# Nanobody substitutions against a Lupinus cupin protein

Our target was an (S)-ureidoglycine aminohydrolase cupin domain-containing protein from Lupinus.

Target sequence, possibly a single domain: MTISEINGVMIETQPPQSKLEMVGIKNWGVWESAPVKFTKTFTQAQVTAYIVEGKFNFTVEGNAETIELGVGDMANFPIDSIVTFDIIQPLKIRYLVEN

Starting nanobody, numbered sequentially along the chain: QVQLQESGGGLVQAGGSLRLSCAASGTTSGIDVMGWYRQAPGKERELVAGITSGGRTNYADSVKSRFTISRDNAKNTVYLQMNSLKPEDTAVYYCAAHGNYGFSRPYWGQGTQVTVSS

Backbone model:
Amino acid sequence: MTISEINGVMIETQPPQSKLEMVGIKNWGVWESAPVKFTKTFTQAQVTAYIVEGKFNFTVEGNAETIELGVGDMANFPIDSIVTFDIIQPLKIRYLVEN
Amino acid sequence: QVQLQESGGGLVQAGGSLRLSCAASGTTSGIDVMGWYRQAPGKERELVAGITSGGRTNYADSVKSRFTISRDNAKNTVYLQMNSLKPEDTAVYYCAAHGNYGFSRPYWGQGTQVTVSS
């Protein structure tokens, strides 16, 4: 279980089930995607994502490091972050949008 | 290094109210979400309610509309207002807390007994 930060993007690997229950993960949105590479700018809201299926790599603008996340990992993408995602397996996430 | 202390449990008649408190002490700056679980005899521990540092709440369906969770971030204290209590609410109530992006491990209190008589 590891928590780290890259240019404001917060990463928590394998948060425990009690944390997921307490934040209400079952009520979060669902988003799915086939493998694809794209860049997203988080202009109006931060987004927290929890990976249910698949995996992706991401790179945050201003940092060369590529981070891979898979099933059971969580990340928070803050407002004004610019993130390039490379979805490498069919992905399903639970997500929460906050401002 | 976080300690959680529950208070406010007790015996109450059905239809009554209780307010639980849970104060966190120690290295509290990293606490993100706090909440309550309960465990009745012979049953698994179950979520009752959670609240984030930003104030977003989540409730078990069985307590929605009757229980209200609230939080005082300055005091690192979470409260559970329990109204319209039923005998089925009888359980040991445990405070729980999780850190944000520094520690993921849960912290648990020792529990406080709530007994609802008919």

Every structure here was computed rather than measured, so please take each effect on binding as a prediction.

## D32K

Let's begin in the binder's CDR1, where D32 just grazed the target's K19. D32K reversed its charge, and the predicted complex weakened sharply. No reliable pose emerged, perhaps because an acid that complemented K19 had become a base that repelled it.

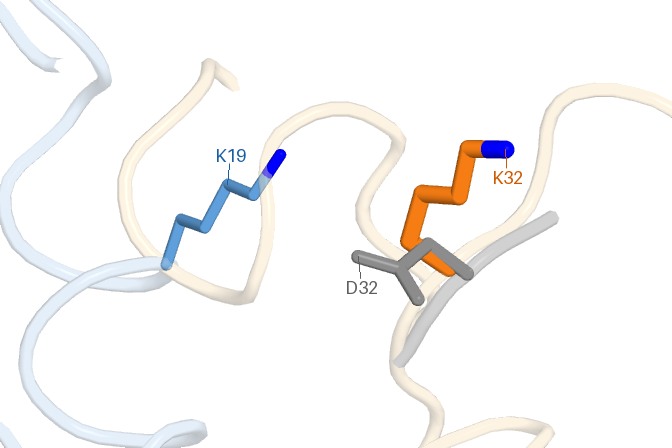
D32K beside target K19, laid onto the earlier pose, with the old side chain gray, the new one orange and the target's residues blue. These views use one predicted model apiece and draw its polar contacts as dashes; the description keeps to bonds found in a majority of the models.

## V33F and Y101K

Next door, V33 rested on the target's helical M22 and V23, while Y101 in CDR3 lay against target M10. The V33F and Y101K variant was predicted to bind less tightly than the baseline, our best design so far. It adopted a different pose, with F33 touching only M22 and K101 brushing target E98. The ring may have fitted the helix poorly, though either substitution could have been responsible.

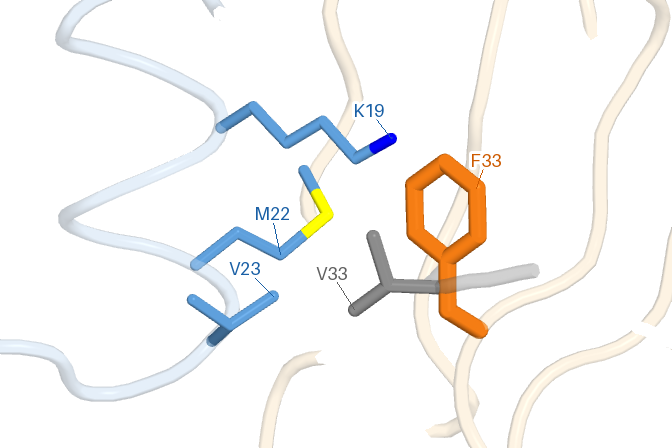
V33F with target K19, M22 and V23.

## N58H and P106F

In CDR2, N58 hydrogen-bonded to target N27 and the E21 backbone, and leaned on G24. In CDR3, P106 skimmed target P16 and S18. Modelled with N58H and P106F, the nanobody seemed a far weaker binder. It found no dependable pose, so I have no new contacts with which to apportion the blame.

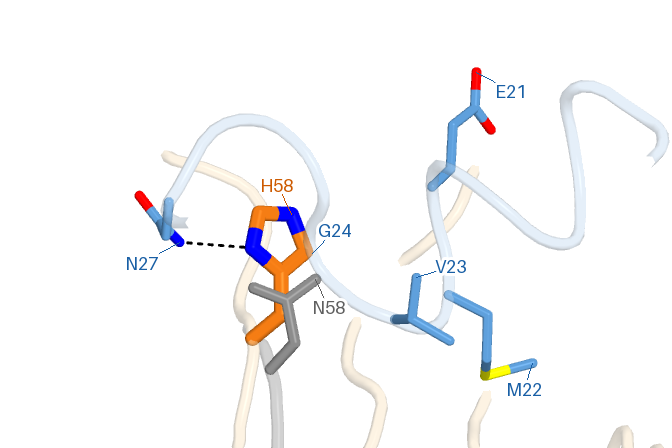
N58H with target E21, G24 and N27.

## R56Y

R56 in CDR2 packed against the target's L96 and formed a salt bridge with E98. For R56Y, the binding outlook was likely positive, and this variant became the baseline. Tyrosine kept L96 and reached target W28, while the binder's T52 gained a hydrogen bond to E98. I infer that an uncharged residue suited this partly hydrophobic patch and left E98 available to T52.

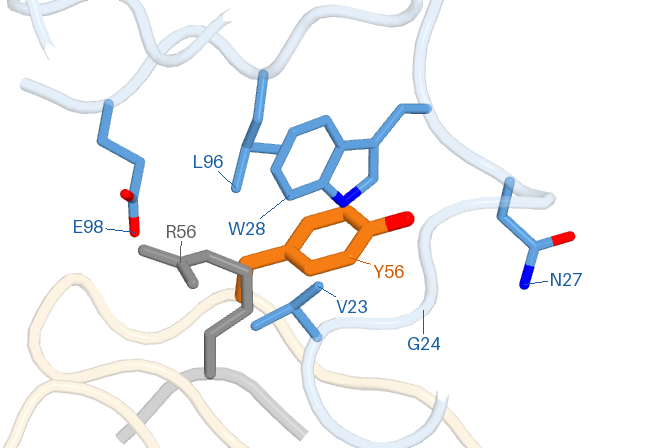
R56Y with target W28, L96 and E98.

## Y56R and Y101L

Y56 now lay on target W28 and L96, and Y101 on M10. With Y56R and Y101L together, the modelled complex weakened greatly. Arginine touched L96 and hydrogen-bonded to the target's V23 backbone, but the W28 contact and T52's bond to E98 disappeared. L101 packed on target I3 and M10. Undoing the earlier gain probably hurt, although the leucine may have contributed.

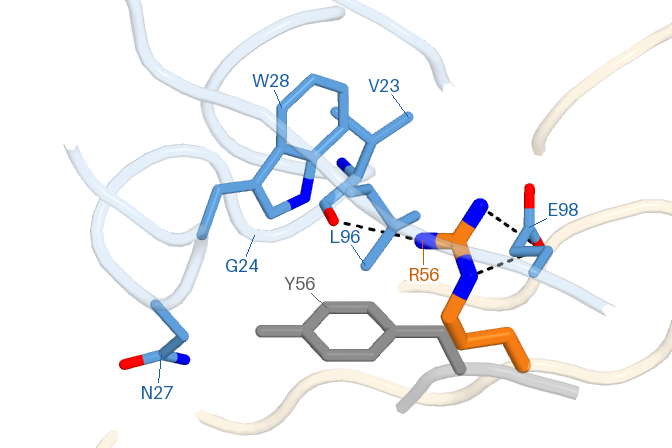
Y56R with target V23, W28, L96 and E98.

## G99S and P106N

Now consider two light contacts in CDR3: G99 near target I3 and K19, and P106 near S18. The G99S and P106N variant was predicted to bind more tightly than the baseline, and we carried both forward.

S99 had no lasting contact, but N106 packed on target P16 and hydrogen-bonded to S18, which proline's side chain cannot do. The binder's H98 exchanged its bonds to S18 and the K19 backbone for one to target E12. This rearrangement plausibly helped, but neither substitution was tested alone.

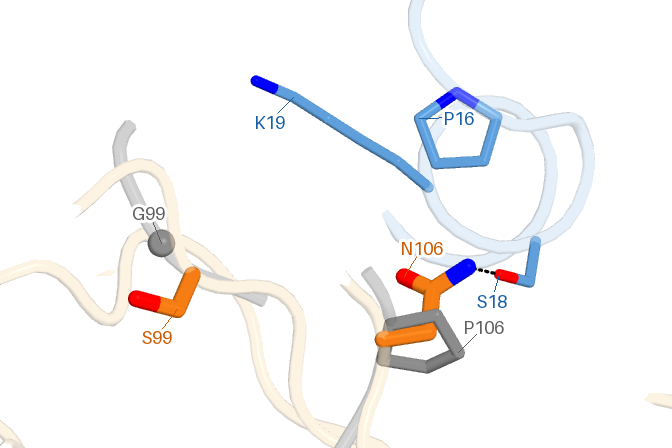
P106N and G99S with target P16, S18 and K19.

## Y101K and S104D

By this point, Y101 had no steady partner. S104, also in CDR3, touched target M1, I3 and E12, and hydrogen-bonded to E12. Modelled with Y101K and S104D, the nanobody appeared a stronger binder, giving us a new baseline. Yet K101 only grazed I3, and D104 made no persistent contact. These contacts did not explain the gain.

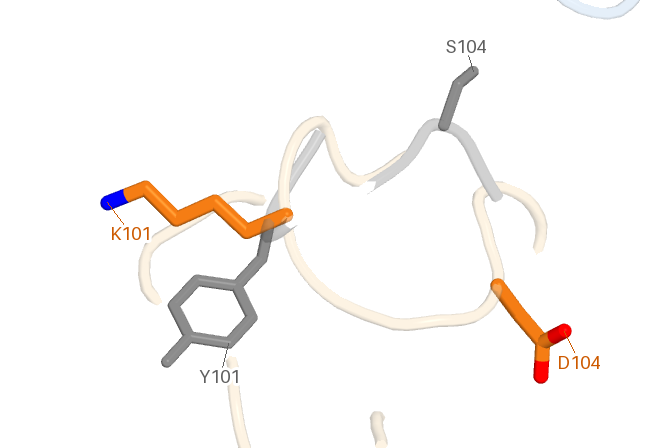
S104D and Y101K, with the old binder laid onto the new pose and no target residue close enough to draw.

## N58Q and R105P

N58 retained its hydrogen bonds and now packed on target V23 as well as G24. R105 in CDR3 formed a salt bridge with target E12, hydrogen-bonded to the T13 and Q14 backbone, and lay against T2, I3 and P16. For N58Q with R105P, the binding outlook was likely very negative.

The pose shifted. Q58 kept E21 and G24 but lost N27 and V23, P105 touched only target M1, and the binder's N100 left I3. Disturbing two polar networks at once probably accounted for the drop.

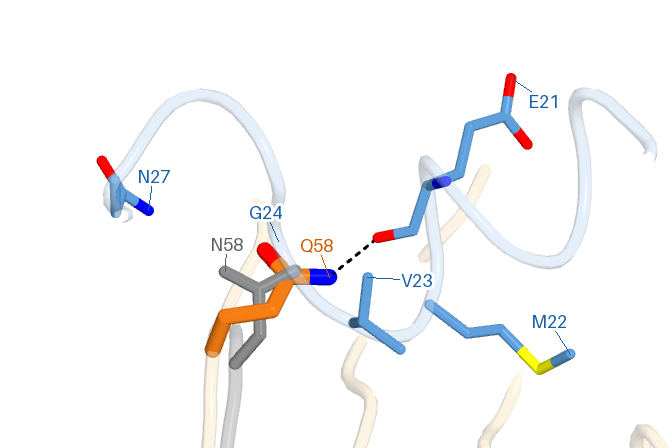
N58Q with target E21, V23, G24 and N27.

## Y56N and N58Y

Here two CDR2 residues traded identities: Y56, on target W28 and L96, and N58, bonded to E21 and N27. After Y56N and N58Y, the predicted complex held about as well as before, and we kept the baseline. N56 retained L96, while Y58 packed on G24 and N27 without the hydrogen bonds. Ring packing may have compensated, so asparagine at 58 was apparently replaceable in this setting.

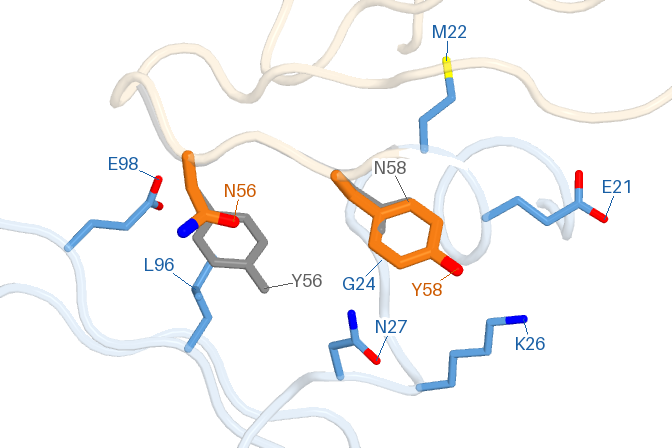
N58Y and Y56N with target E21, G24, N27 and L96.

## Y56P and H98Q

Y56 covered target W28 and L96, while H98 in CDR3 hydrogen-bonded to E12 and packed on P16 and K19. The Y56P and H98Q variant was predicted to bind far less tightly than the baseline.

P56 touched L96 and E98. Q98 kept K19 and bonded to S18, but let go of E12 and P16. R105 also lost its bonds to the target backbone, and N106 lost P16. I suspect CDR3 had loosened, though proline could also have strained CDR2.

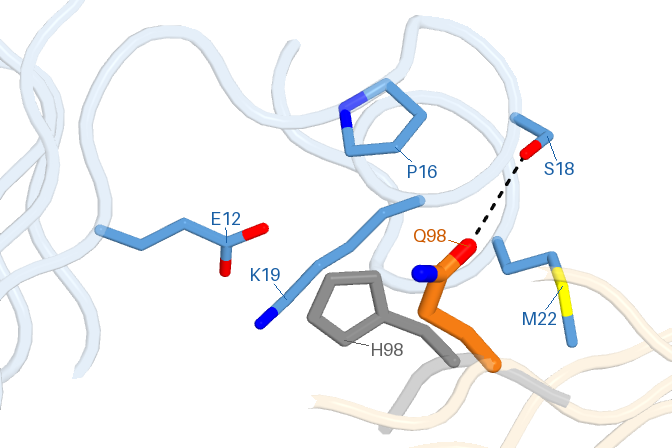
H98Q with target E12, P16, S18 and K19.

## Y56V

Y56V alone replaced the ring on target W28 and L96 with a small, branched side chain. In the modelled complex, this variant seemed about as good a binder, so the baseline stayed. Valine packed on E98 instead, and the binder's N58 lost touch with V23. The ring was evidently dispensable, suggesting that the benefit of R56Y owed something to removing arginine.

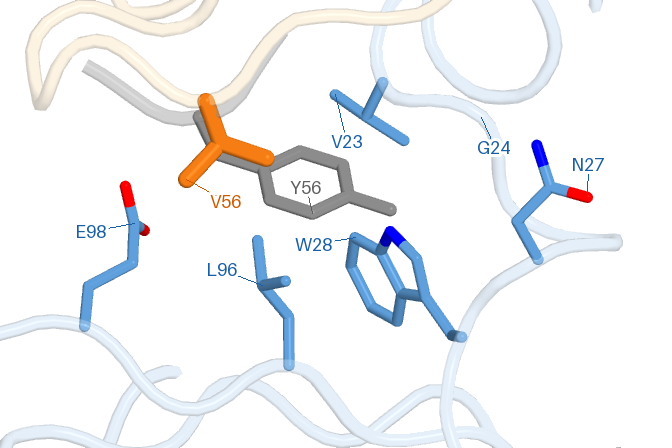
Y56V with target W28, L96 and E98.

## V33F and G54R

V33 still sat on target M22 and V23, and G54 in CDR2 lightly met E98. For V33F with G54R, the binding outlook was likely strongly negative. No convincing pose was found. Arginine might have paired with E98, but both substitutions added considerable bulk, and crowding at either site was a possible cause.

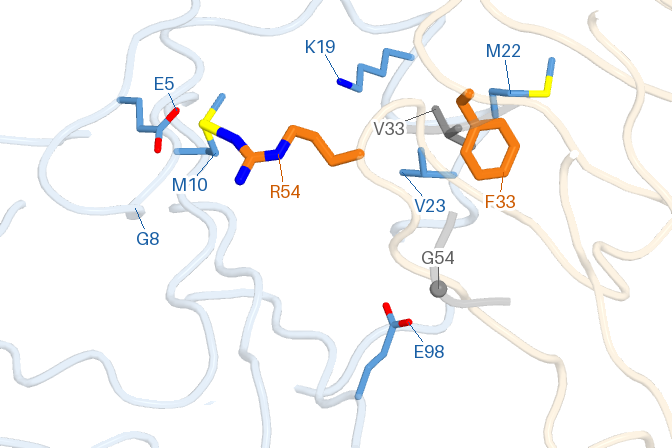
V33F and G54R with target M22, V23 and E98.

## G50R and N58Q

G50 in CDR2 made only glancing contact with target M22, while N58 bonded to E21 and N27. Owing to G50R and N58Q, the predicted complex became much weaker, with no trustworthy pose. A long, charged side chain may have been hard to accommodate beside M22, but glutamine's share remained unknown.

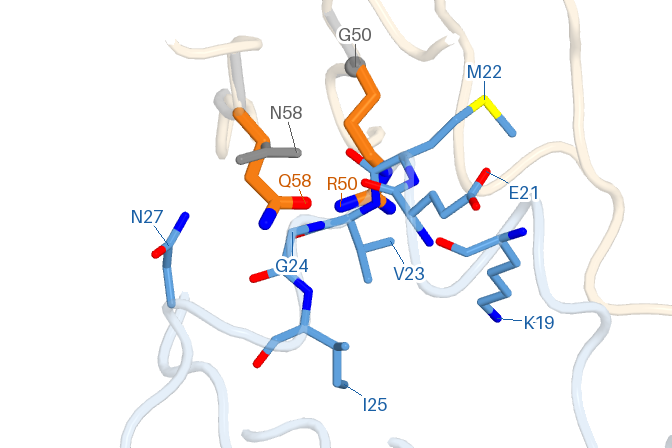
N58Q and G50R laid onto the earlier pose, with target E21, M22 and N27.

## T52S and R105A

T52 in CDR2 packed on target V23 and bonded to E98, while R105 engaged E12 and the nearby backbone. The T52S and R105A variant was predicted to bind less tightly than the baseline. Serine kept the E98 bond but, lacking threonine's methyl group, no longer met V23. Alanine merely brushed target M1. Losing arginine's network seemed the likelier cause, though we could not separate the two.

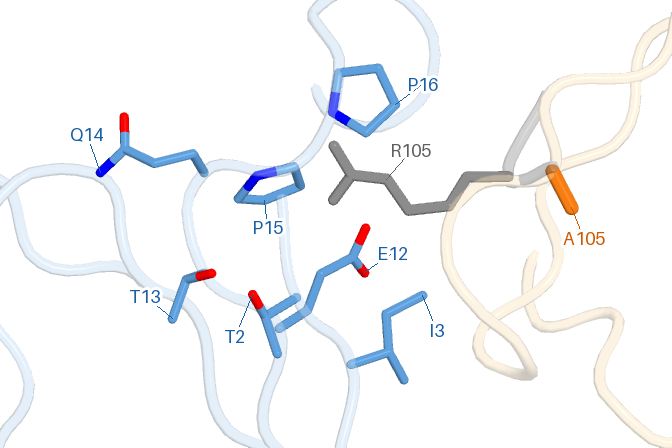
R105A with target E12, T13, Q14 and P16.

## N58F and R105G

Again, N58 held target E21 and N27, and R105 held E12, T13 and Q14. Modelled with N58F and R105G, the nanobody looked a much weaker binder and settled into no reliable pose. Neither new side chain could hydrogen-bond. Since a ring at 58 had been tolerated alongside Y56N, I would suspect the missing arginine before the added bulk.

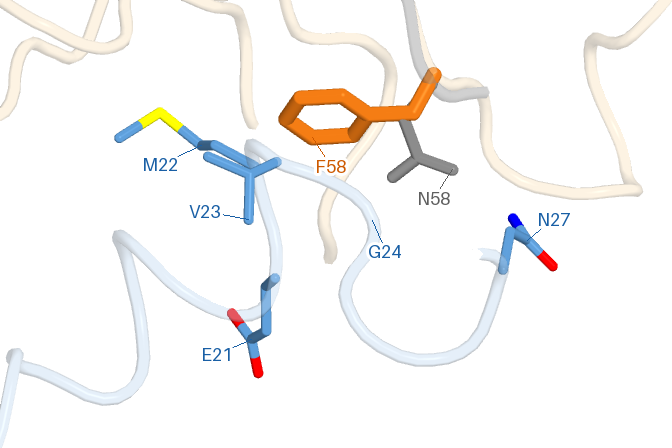
N58F laid onto the earlier pose, with target E21, G24 and N27.

## H98N

H98 bonded to target E12 and packed on P16 and K19. For H98N by itself, the binding outlook was likely negative. Asparagine retained only K19. Like glutamine earlier, it missed both E12 and P16, suggesting that histidine's ring offered a combination of shape and hydrogen bonding that the amides could not match.

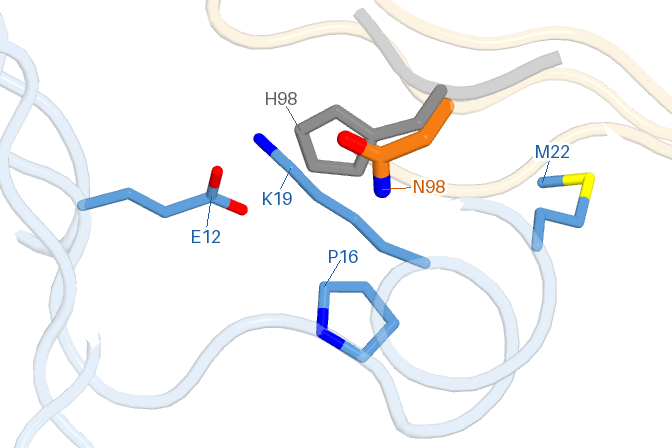
H98N with target E12, P16 and K19.

## D32T and G50E

In this baseline, D32 formed a salt bridge with target K19, while lying near the similarly charged E12. G50 remained at the edge of M22. With D32T and G50E, the predicted complex weakened severely, and no credible pose emerged. Threonine could not replace the charge pair, and glutamate may have crowded M22; either might have been enough.

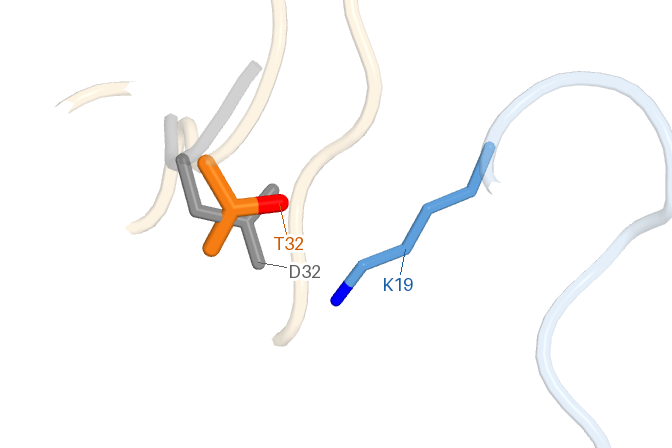
D32T laid onto the earlier pose, beside target K19.

## D32G

D32G alone removed the side chain that paired with target K19 and sat near E12. This variant was predicted to bind far less tightly than the baseline. Glycine made no steady contact. The binder's N100 gained a hydrogen bond to K19 but left I3 and M10, and N58 lost V23. I infer that the salt bridge, and perhaps its support of the neighboring loops, outweighed any repulsion from E12.

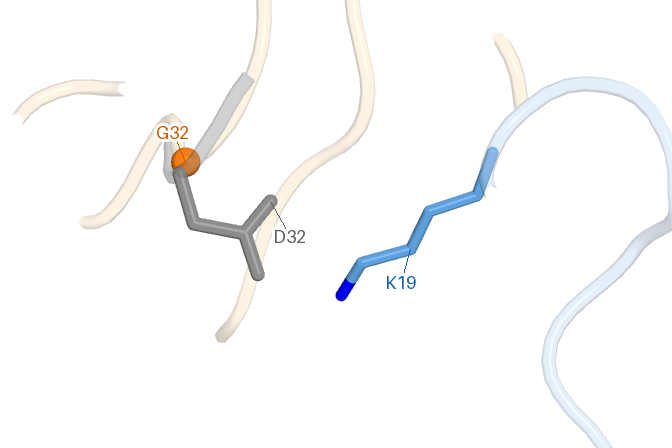
D32G beside target K19.

## The resulting design

The best design carried R56Y, G99S, Y101K, S104D and P106N. It had a confidently modelled interface and was predicted to bind far better than the starting nanobody.

Its sequence was: QVQLQESGGGLVQAGGSLRLSCAASGTTSGIDVMGWYRQAPGKERELVAGITSGGYTNYADSVKSRFTISRDNAKNTVYLQMNSLKPEDTAVYYCAAHSNKGFDRNYWGQGTQVTVSS

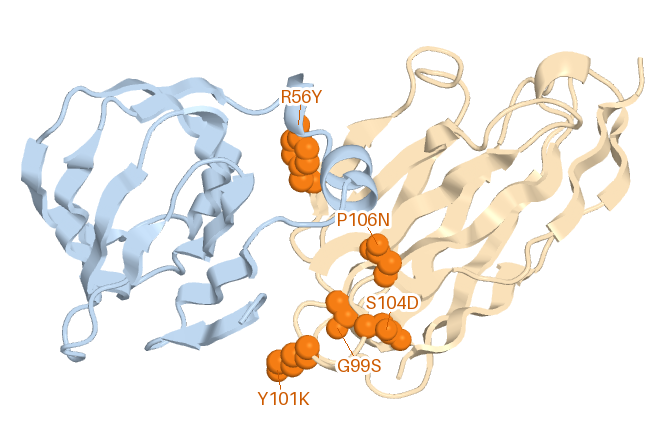
The whole final complex, with the target pale blue, the binder pale orange and side chains that differ from the start as orange spheres.

## What this target wants

So what did the predictions favor? At the target's helix, the binder's V33, Y37, L47 and A96 packed around M22, with Y37 also hydrogen-bonding to E21 and the S18 backbone. Of these, only V33 was varied, and both variants containing phenylalanine fared worse.

Around target E12, P16 and K19, the models favored specific polar side chains: aspartate at binder position 32 for K19, histidine at 98 for E12 and P16, and arginine at 105 for E12 and the adjacent backbone. Single substitutions supported the first two, while the case for R105 rested on pairs. Asparagine at 106, bonding to S18, belonged to a favorable pair, as did K101 and D104, whose benefit went unexplained.

In CDR2, the predictions favored tyrosine or valine over arginine at 56, with T52 bonding to target E98. Asparagine suited 58, although tyrosine was tolerated alongside N56.

Above all, the models argued against giving up D32 or H98. More tentatively, because these changes came only in pairs, they discouraged replacing R105, enlarging V33, or putting long, charged side chains in place of G50 and G54.